# Nanobody substitutions against a molluscan BolA-like protein 3

The target is BolA-like protein 3 from a mollusc, possibly a single domain of it: MTEGEQKIFQVLKKKFPKHTEIQVADISGGCGAMFEVSIEAEEFRGLKTVKQHMLVNQALKEEIAQMHGMRINTKVPS

The starting nanobody (VHH) is: QVQLVESGGGLVQAGDSLTLSCAASGRTDDIQQMGWFRQHPGKEREFVASINVATGPPYYADSVKGRFTISRDDVKNMVYLQMNSLKPEDTAVYYCAASRFVIKLFPARFVEYWGQGTQVTVSS

The site includes helical target residues between T49 and A65, strand residues M34 and G69 to I72, and loop residues I27, K48 and H68. Both chains are numbered sequentially, without an antibody numbering scheme.

Nothing here is measured: all structures and binding effects are computed predictions. Each design is compared with the baseline, the best design up to that point. The first baseline is the starting nanobody, which cannot be placed reliably on the target.

## Design 1: V102R and I103V

Two neighbouring hydrophobic CDR3 residues change, neither with known contacts. The result is a predicted loss. Placement remains uncertain, so the contacts offer no explanation.

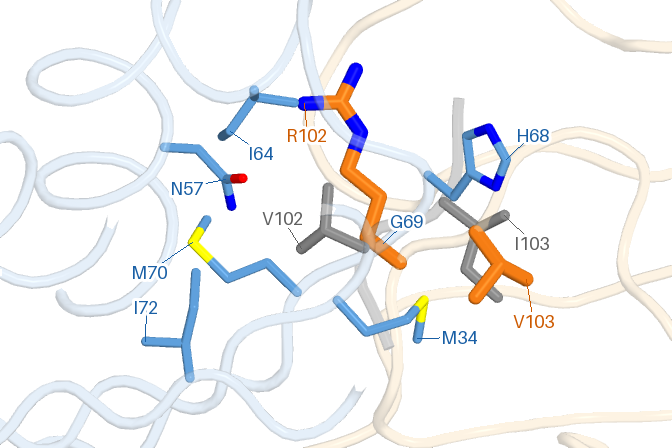
V102R and I103V near target N57, I64 and M70, with old side chains gray, new ones orange and target residues blue. Here and below, any dashes link polar atoms that lie close in one sampled model; the text counts only contacts that most of the models share.

## Design 2: Q32K and F110Y

CDR1 gains a positive charge and CDR3 a hydroxyl group, at positions with no established partners. The pair is predicted to weaken binding. The pose is still unresolved, and neither substitution can be singled out.

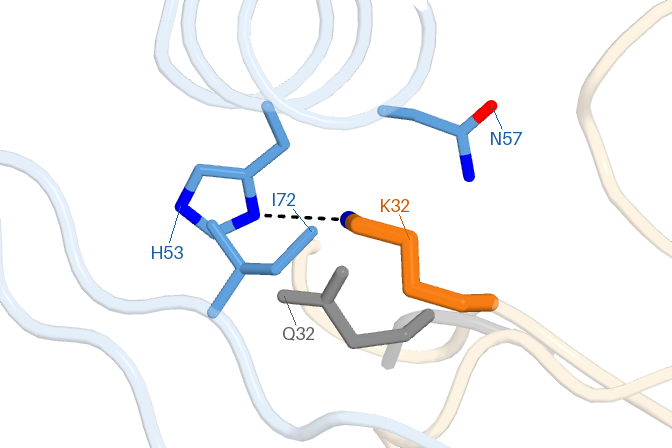
Q32K with target H53, N57 and I72.

## Design 3: F101R and L105P

Arginine and proline replace two CDR3 hydrophobes whose contacts are unknown. A predicted loss follows, again without a dependable pose to interpret.

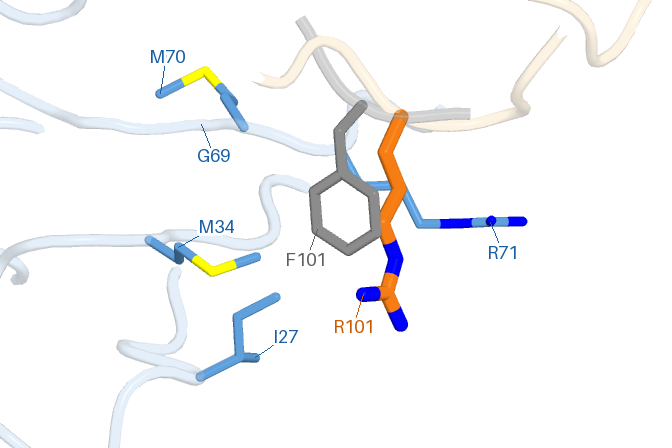
F101R with target I27, M34, M70 and R71.

## Design 4: V102P

Binder V102, with no assigned contacts, becomes proline. This is predicted to weaken binding. Proline restricts the backbone and removes its NH donor, but the uncertain placement leaves the cause open.

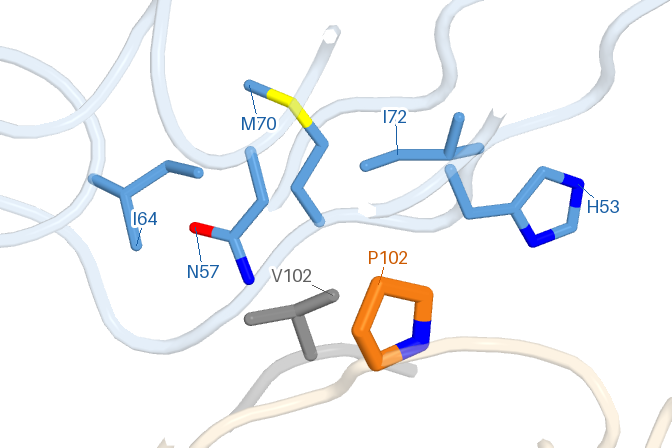
V102P with target N57, I64, M70 and I72.

## Design 5: F101Y

A hydroxyl is added to binder F101, which has no defined partners in the baseline. Predicted binding is essentially unchanged, and the baseline stays. The complex now has an interpretable pose, with the tyrosine against target I27, M34, M70 and R71. This largely nonpolar patch seems to accept an aromatic ring.

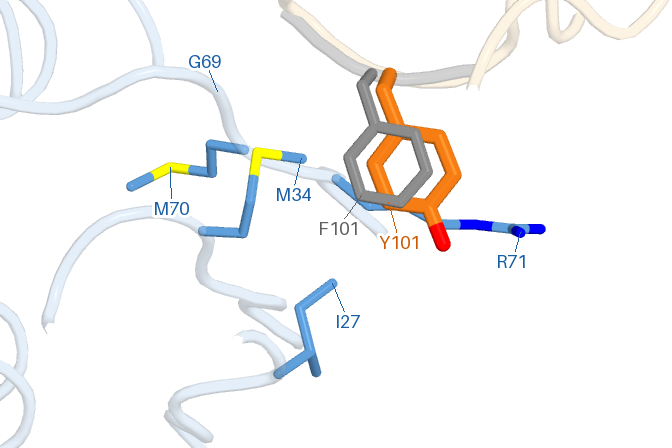
F101Y with target I27, M34, M70 and R71.

## Design 6: A54L and I103Q

Binder A54 in CDR2 grows and I103 in CDR3 turns polar; neither has known contacts. Together they bring a predicted loss. No reliable pose emerges to explain it.

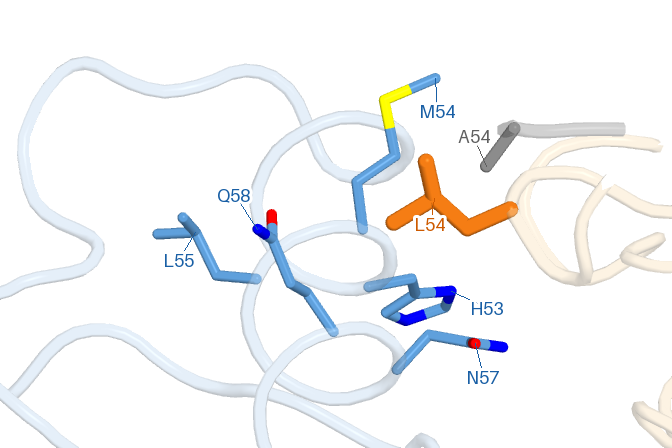
A54L with target H53, M54, N57 and Q58, the two designs superimposed.

## Design 7: F110L

Leucine replaces binder F110, whose partners are undetermined. The prediction hardly moves, so phenylalanine is retained. The leucine only grazes target M34, suggesting a peripheral position.

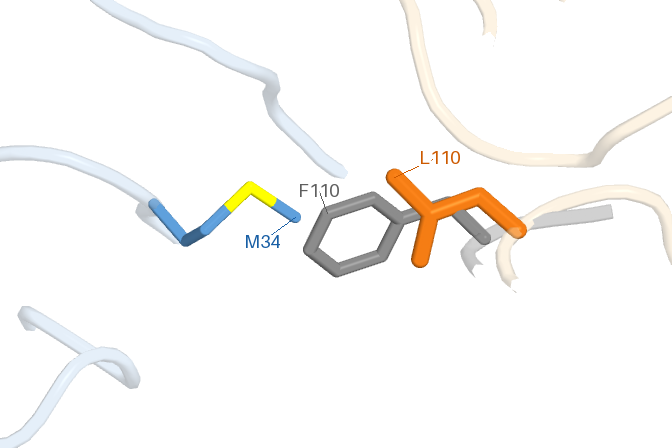
F110L with target M34.

## Design 8: K104P

Binder K104 in CDR3, with no established contacts, becomes proline. This is a predicted gain, and the design becomes the baseline. The proline makes just a faint contact with target H68. Stiffening the loop or removing a positive charge may therefore matter more than direct contact.

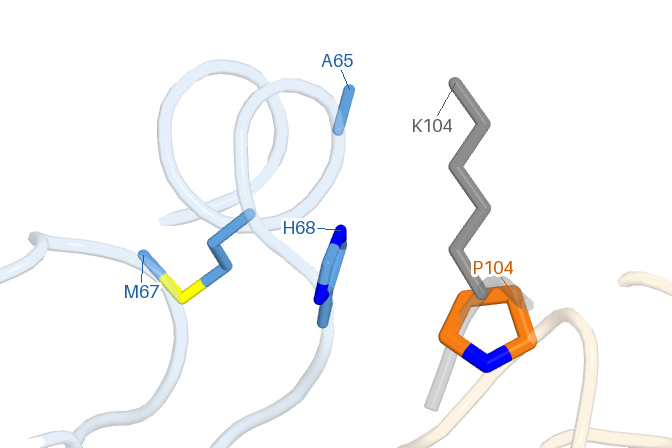
K104P with target A65, M67 and H68.

## Design 9: R100Q

Binder R100 lies against target R71, bringing two positive charges together, and is replaced by neutral glutamine. There is no appreciable change in predicted binding, and the baseline stands. The glutamine still rests against target R71. Removing the like charge is apparently not enough by itself.

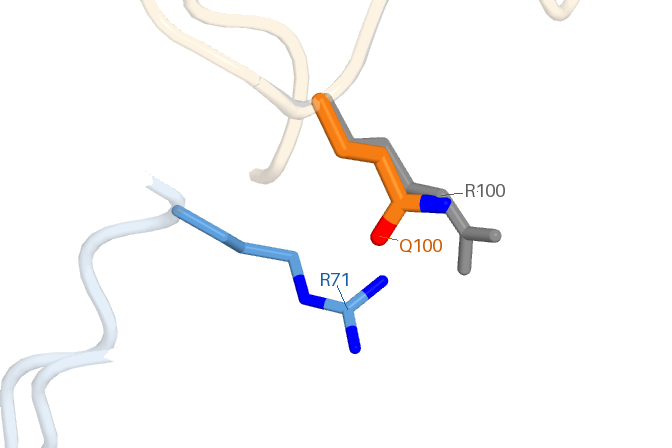
R100Q with target R71.

## Design 10: D29G and Q32E

In CDR1, binder D29 brushes target T49 and H53. Binder Q32 sits against target H53 and I72 and hydrogen-bonds to the I72 backbone. Replacing both is predicted to weaken binding.

The glycine retains only a light touch on target T49. The glutamate hydrogen-bonds to target H53 and N57 but leaves I72. Binder V102 gains packing against target M70 while binder F101 loses it, and binder A54 leaves target H53. The new bonds may not repay these losses or the flexibility of glycine.

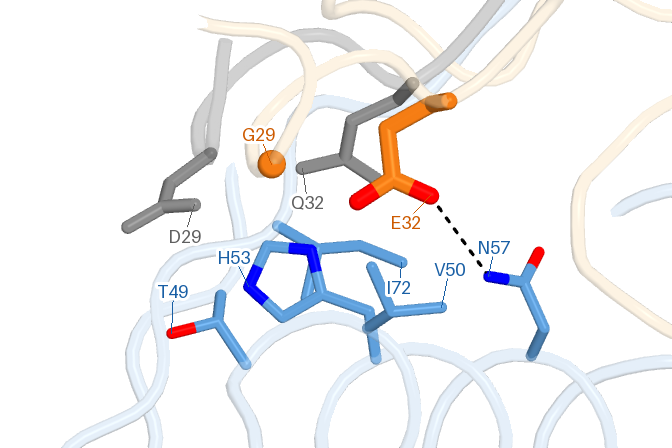
Q32E and D29G with target T49, V50, H53, N57 and I72.

## Design 11: Q32D and R100H

Binder Q32, which contacts target H53 and the I72 backbone, becomes aspartate. Binder R100, beside target R71, becomes histidine. The combination gives a predicted gain, and both substitutions are carried forward.

The aspartate lies against target H53 and hydrogen-bonds to it. The histidine keeps contact with target R71 without the charge clash, and binder D30 now forms a salt bridge to that arginine. CDR2 rearranges: binder V53 meets target V50, binder A54 moves from target H53 to N57, and binder N52 and T55 lose their contacts with target N57. Better charge matching is a plausible reason, though neither substitution is tested alone.

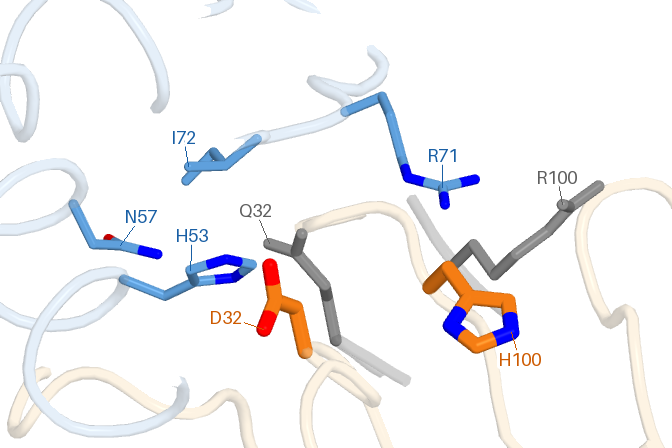
Q32D and R100H with target H53, N57, R71 and I72.

## Design 12: V53F and H100G

Binder V53, nestled against target V50 and H53, becomes phenylalanine, while binder H100, against target R71, loses its side chain. The outcome is a predicted loss.

The new residues only skim target V50 and R71, respectively. Binder E112 replaces D30 in the salt bridge to target R71, and binder A54 leaves target N57. Poorer packing at both positions probably contributes.

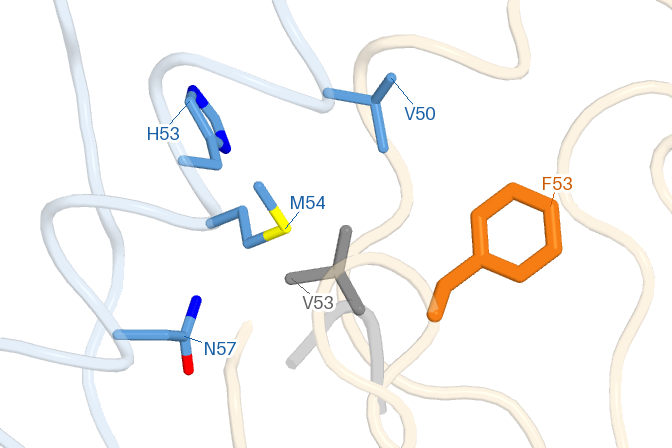
V53F with target V50, H53, M54 and N57.

## Design 13: F110Y

Binder F110, now resting against target M34, gains a hydroxyl. The substitution is predicted to strengthen binding and joins the baseline. The tyrosine contacts target M34 and H68 only lightly, so the contacts do not account for the gain. The same substitution was part of the predicted loss in design 2, alongside Q32K and on a different baseline.

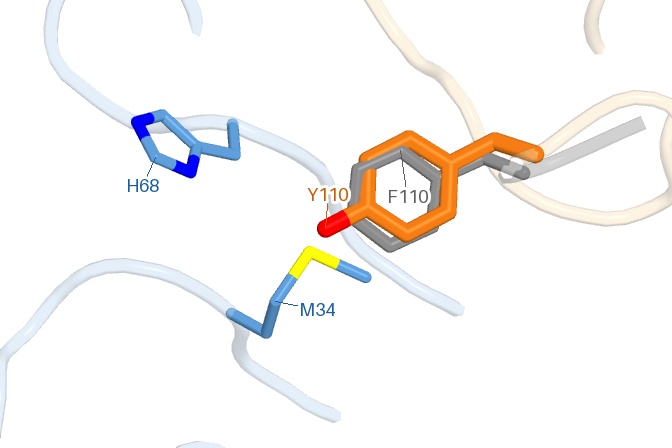
F110Y with target M34 and H68.

## Design 14: V102I and P104A

Binder V102 lies against target N57 and makes a backbone-to-backbone hydrogen bond with target M70. Binder P104 now leans on target I64. Changing them to isoleucine and alanine causes a large predicted loss.

The isoleucine keeps the valine's contacts and adds target I72. The alanine leaves target I64 and just reaches H68, and the salt bridge from binder D30 to target R71 disappears. Losing proline's rigidity and packing would fit design 8, but the larger residue at 102 could also be responsible.

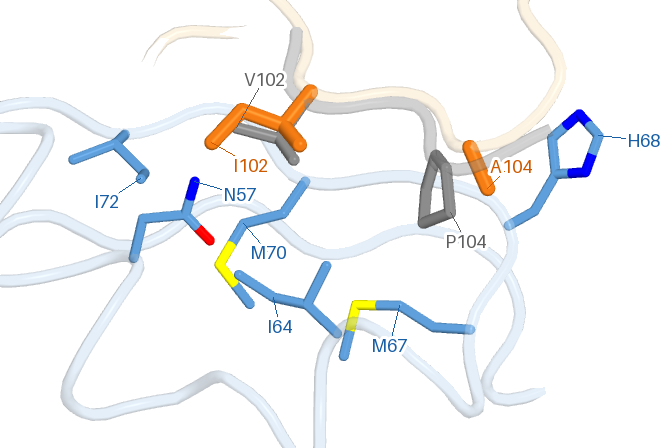
V102I and P104A with target N57, I64, H68, M70 and I72.

## Design 15: V102N

Asparagine replaces binder V102, which touches target N57 and pairs with the M70 backbone. This is predicted to weaken binding sharply.

The backbone bond survives, and the amide hydrogen-bonds to target N57. Elsewhere, binder D30 loses target R71, binder D74 in the framework loses target V50, and binder P104 loses target I64. The amide may fit poorly here, shifting the nanobody at a cost greater than one hydrogen bond can repay.

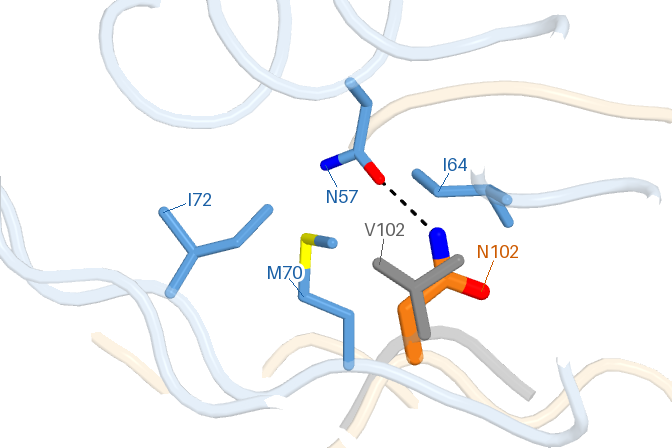
V102N with target N57, I64, M70 and I72.

## Design 16: D29E

Binder D29, in marginal contact with target T49 and V50, is lengthened to glutamate. Predicted binding stays level, and the baseline is kept. The same marginal contacts persist, so extra reach alone seems to add little.

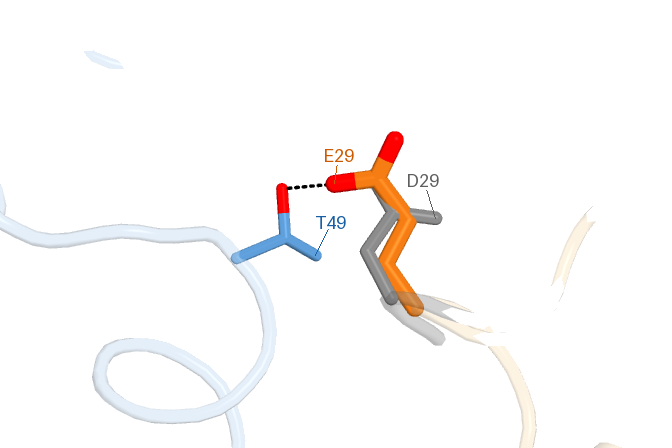
D29E with target T49.

## Design 17: D32F

Binder D32, which sits against target H53 and hydrogen-bonds to it, becomes phenylalanine. A large predicted loss results. The nanobody can no longer be placed reliably. A bulky ring cannot make the aspartate's hydrogen bond and probably crowds this polar spot.

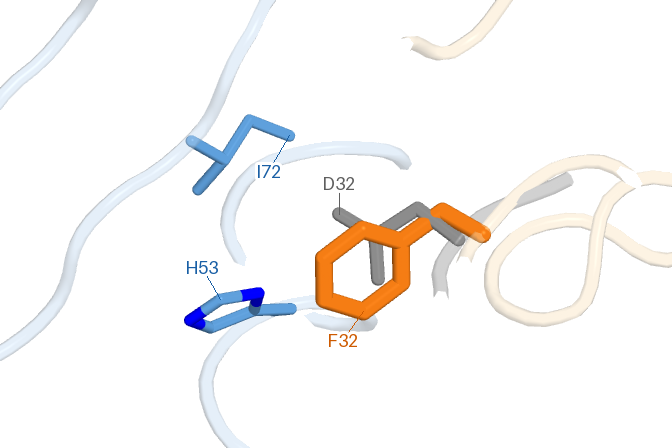
D32F with target H53 and I72.

## Design 18: D29Q and V102S

Binder D29, on the fringe of target T49 and V50, becomes glutamine. Binder V102, beside target N57 and bonded to the M70 backbone, becomes serine. The pair is predicted to strengthen binding and becomes the baseline.

The glutamine settles against target T49 and V50, hydrogen-bonding to the V50 backbone through both its side chain and its main chain. The serine keeps the bond to target M70, hydrogen-bonds to N57 and contacts I64. Binder D30 trades its salt bridge for packing against target H53, binder D32 adds a bond to target N57, and binder A54 reaches target Q58.

A neutral amide may suit position 29 better than an acid, and serine may reach target N57 without the disruption seen with asparagine. Their separate contributions are unknown.

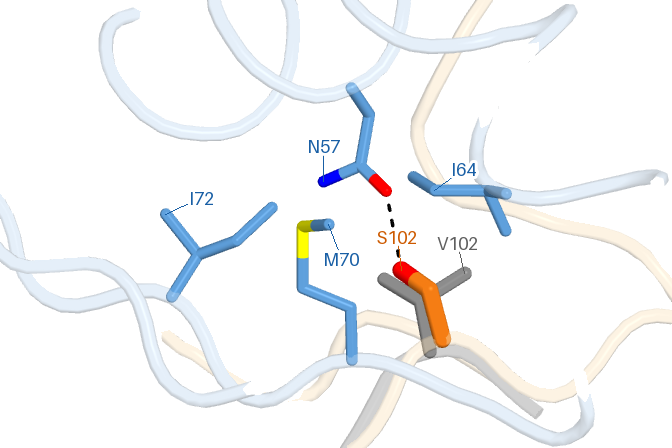
V102S with target N57, I64, M70 and I72.

## Design 19: F101A and S102K

Binder F101, covering target I27, M34, M70 and R71, shrinks to alanine. Binder S102, which engages target N57, I64 and M70, becomes lysine. The predicted loss is large, and the baseline stays. No trustworthy pose remains. Removing the aromatic ring and putting a long, charged side chain in serine's place could each be disruptive.

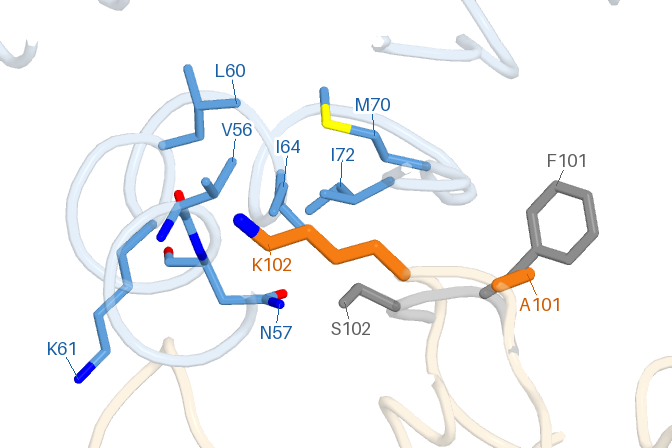
S102K and F101A with target N57, K61, I64, M70 and I72, the two designs superimposed.

## The resulting nanobody

Design 18 is the best overall, carrying D29Q, Q32D, R100H, V102S, K104P and F110Y. It shows a large predicted gain over the start, and its interface is modelled with confidence.

Its sequence is: QVQLVESGGGLVQAGDSLTLSCAASGRTQDIDQMGWFRQHPGKEREFVASINVATGPPYYADSVKGRFTISRDDVKNMVYLQMNSLKPEDTAVYYCAASHFSIPLFPARYVEYWGQGTQVTVSS

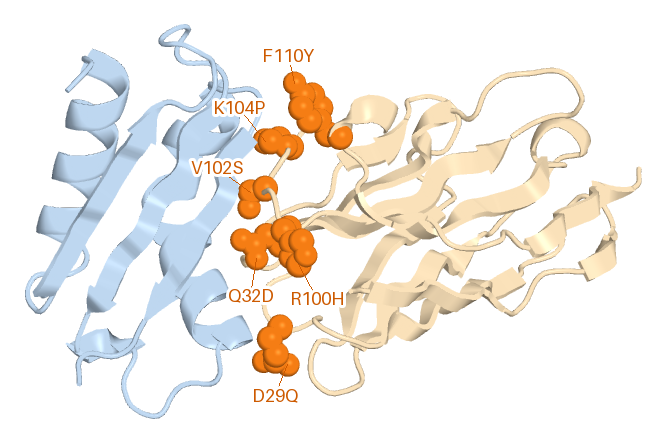
The final complex, with the target pale blue, the binder pale orange and side chains that differ from the start as orange spheres.

## What this target wants from a binder

Along the target's strands, the predictions favor an aromatic residue at binder 101, either phenylalanine or tyrosine, over target I27, M34, M70 and R71. Binder 102 pairs with the target M70 backbone and does best with a small side chain: valine or, alongside Q29, serine bonded to target N57. Proline is favored at binder 104 against target I64, as is tyrosine at 110 near target M34. Histidine at binder 100 accommodates target R71.

On the helical face, the favored CDR1 has glutamine at 29 bonded to the target V50 backbone, D30 against target H53, and a short acid at 32 bonded to target H53 and N57. In CDR2, binder N52 hydrogen-bonds to target N57, the compact V53 and A54 cover target H53, M54, N57 and Q58, and the T55 backbone bonds to target Q58 and K61. Framework D74 rests against target V50 and M54.

The predictions argue against phenylalanine at binder 32 and against proline or asparagine at 102. With less certainty, because these changes come in pairs, they also disfavor long positive side chains at binder 32, 101 and 102, bulk at 53 and 54, glycine at 29 and 100, and giving up the ring at 101 or the proline at 104.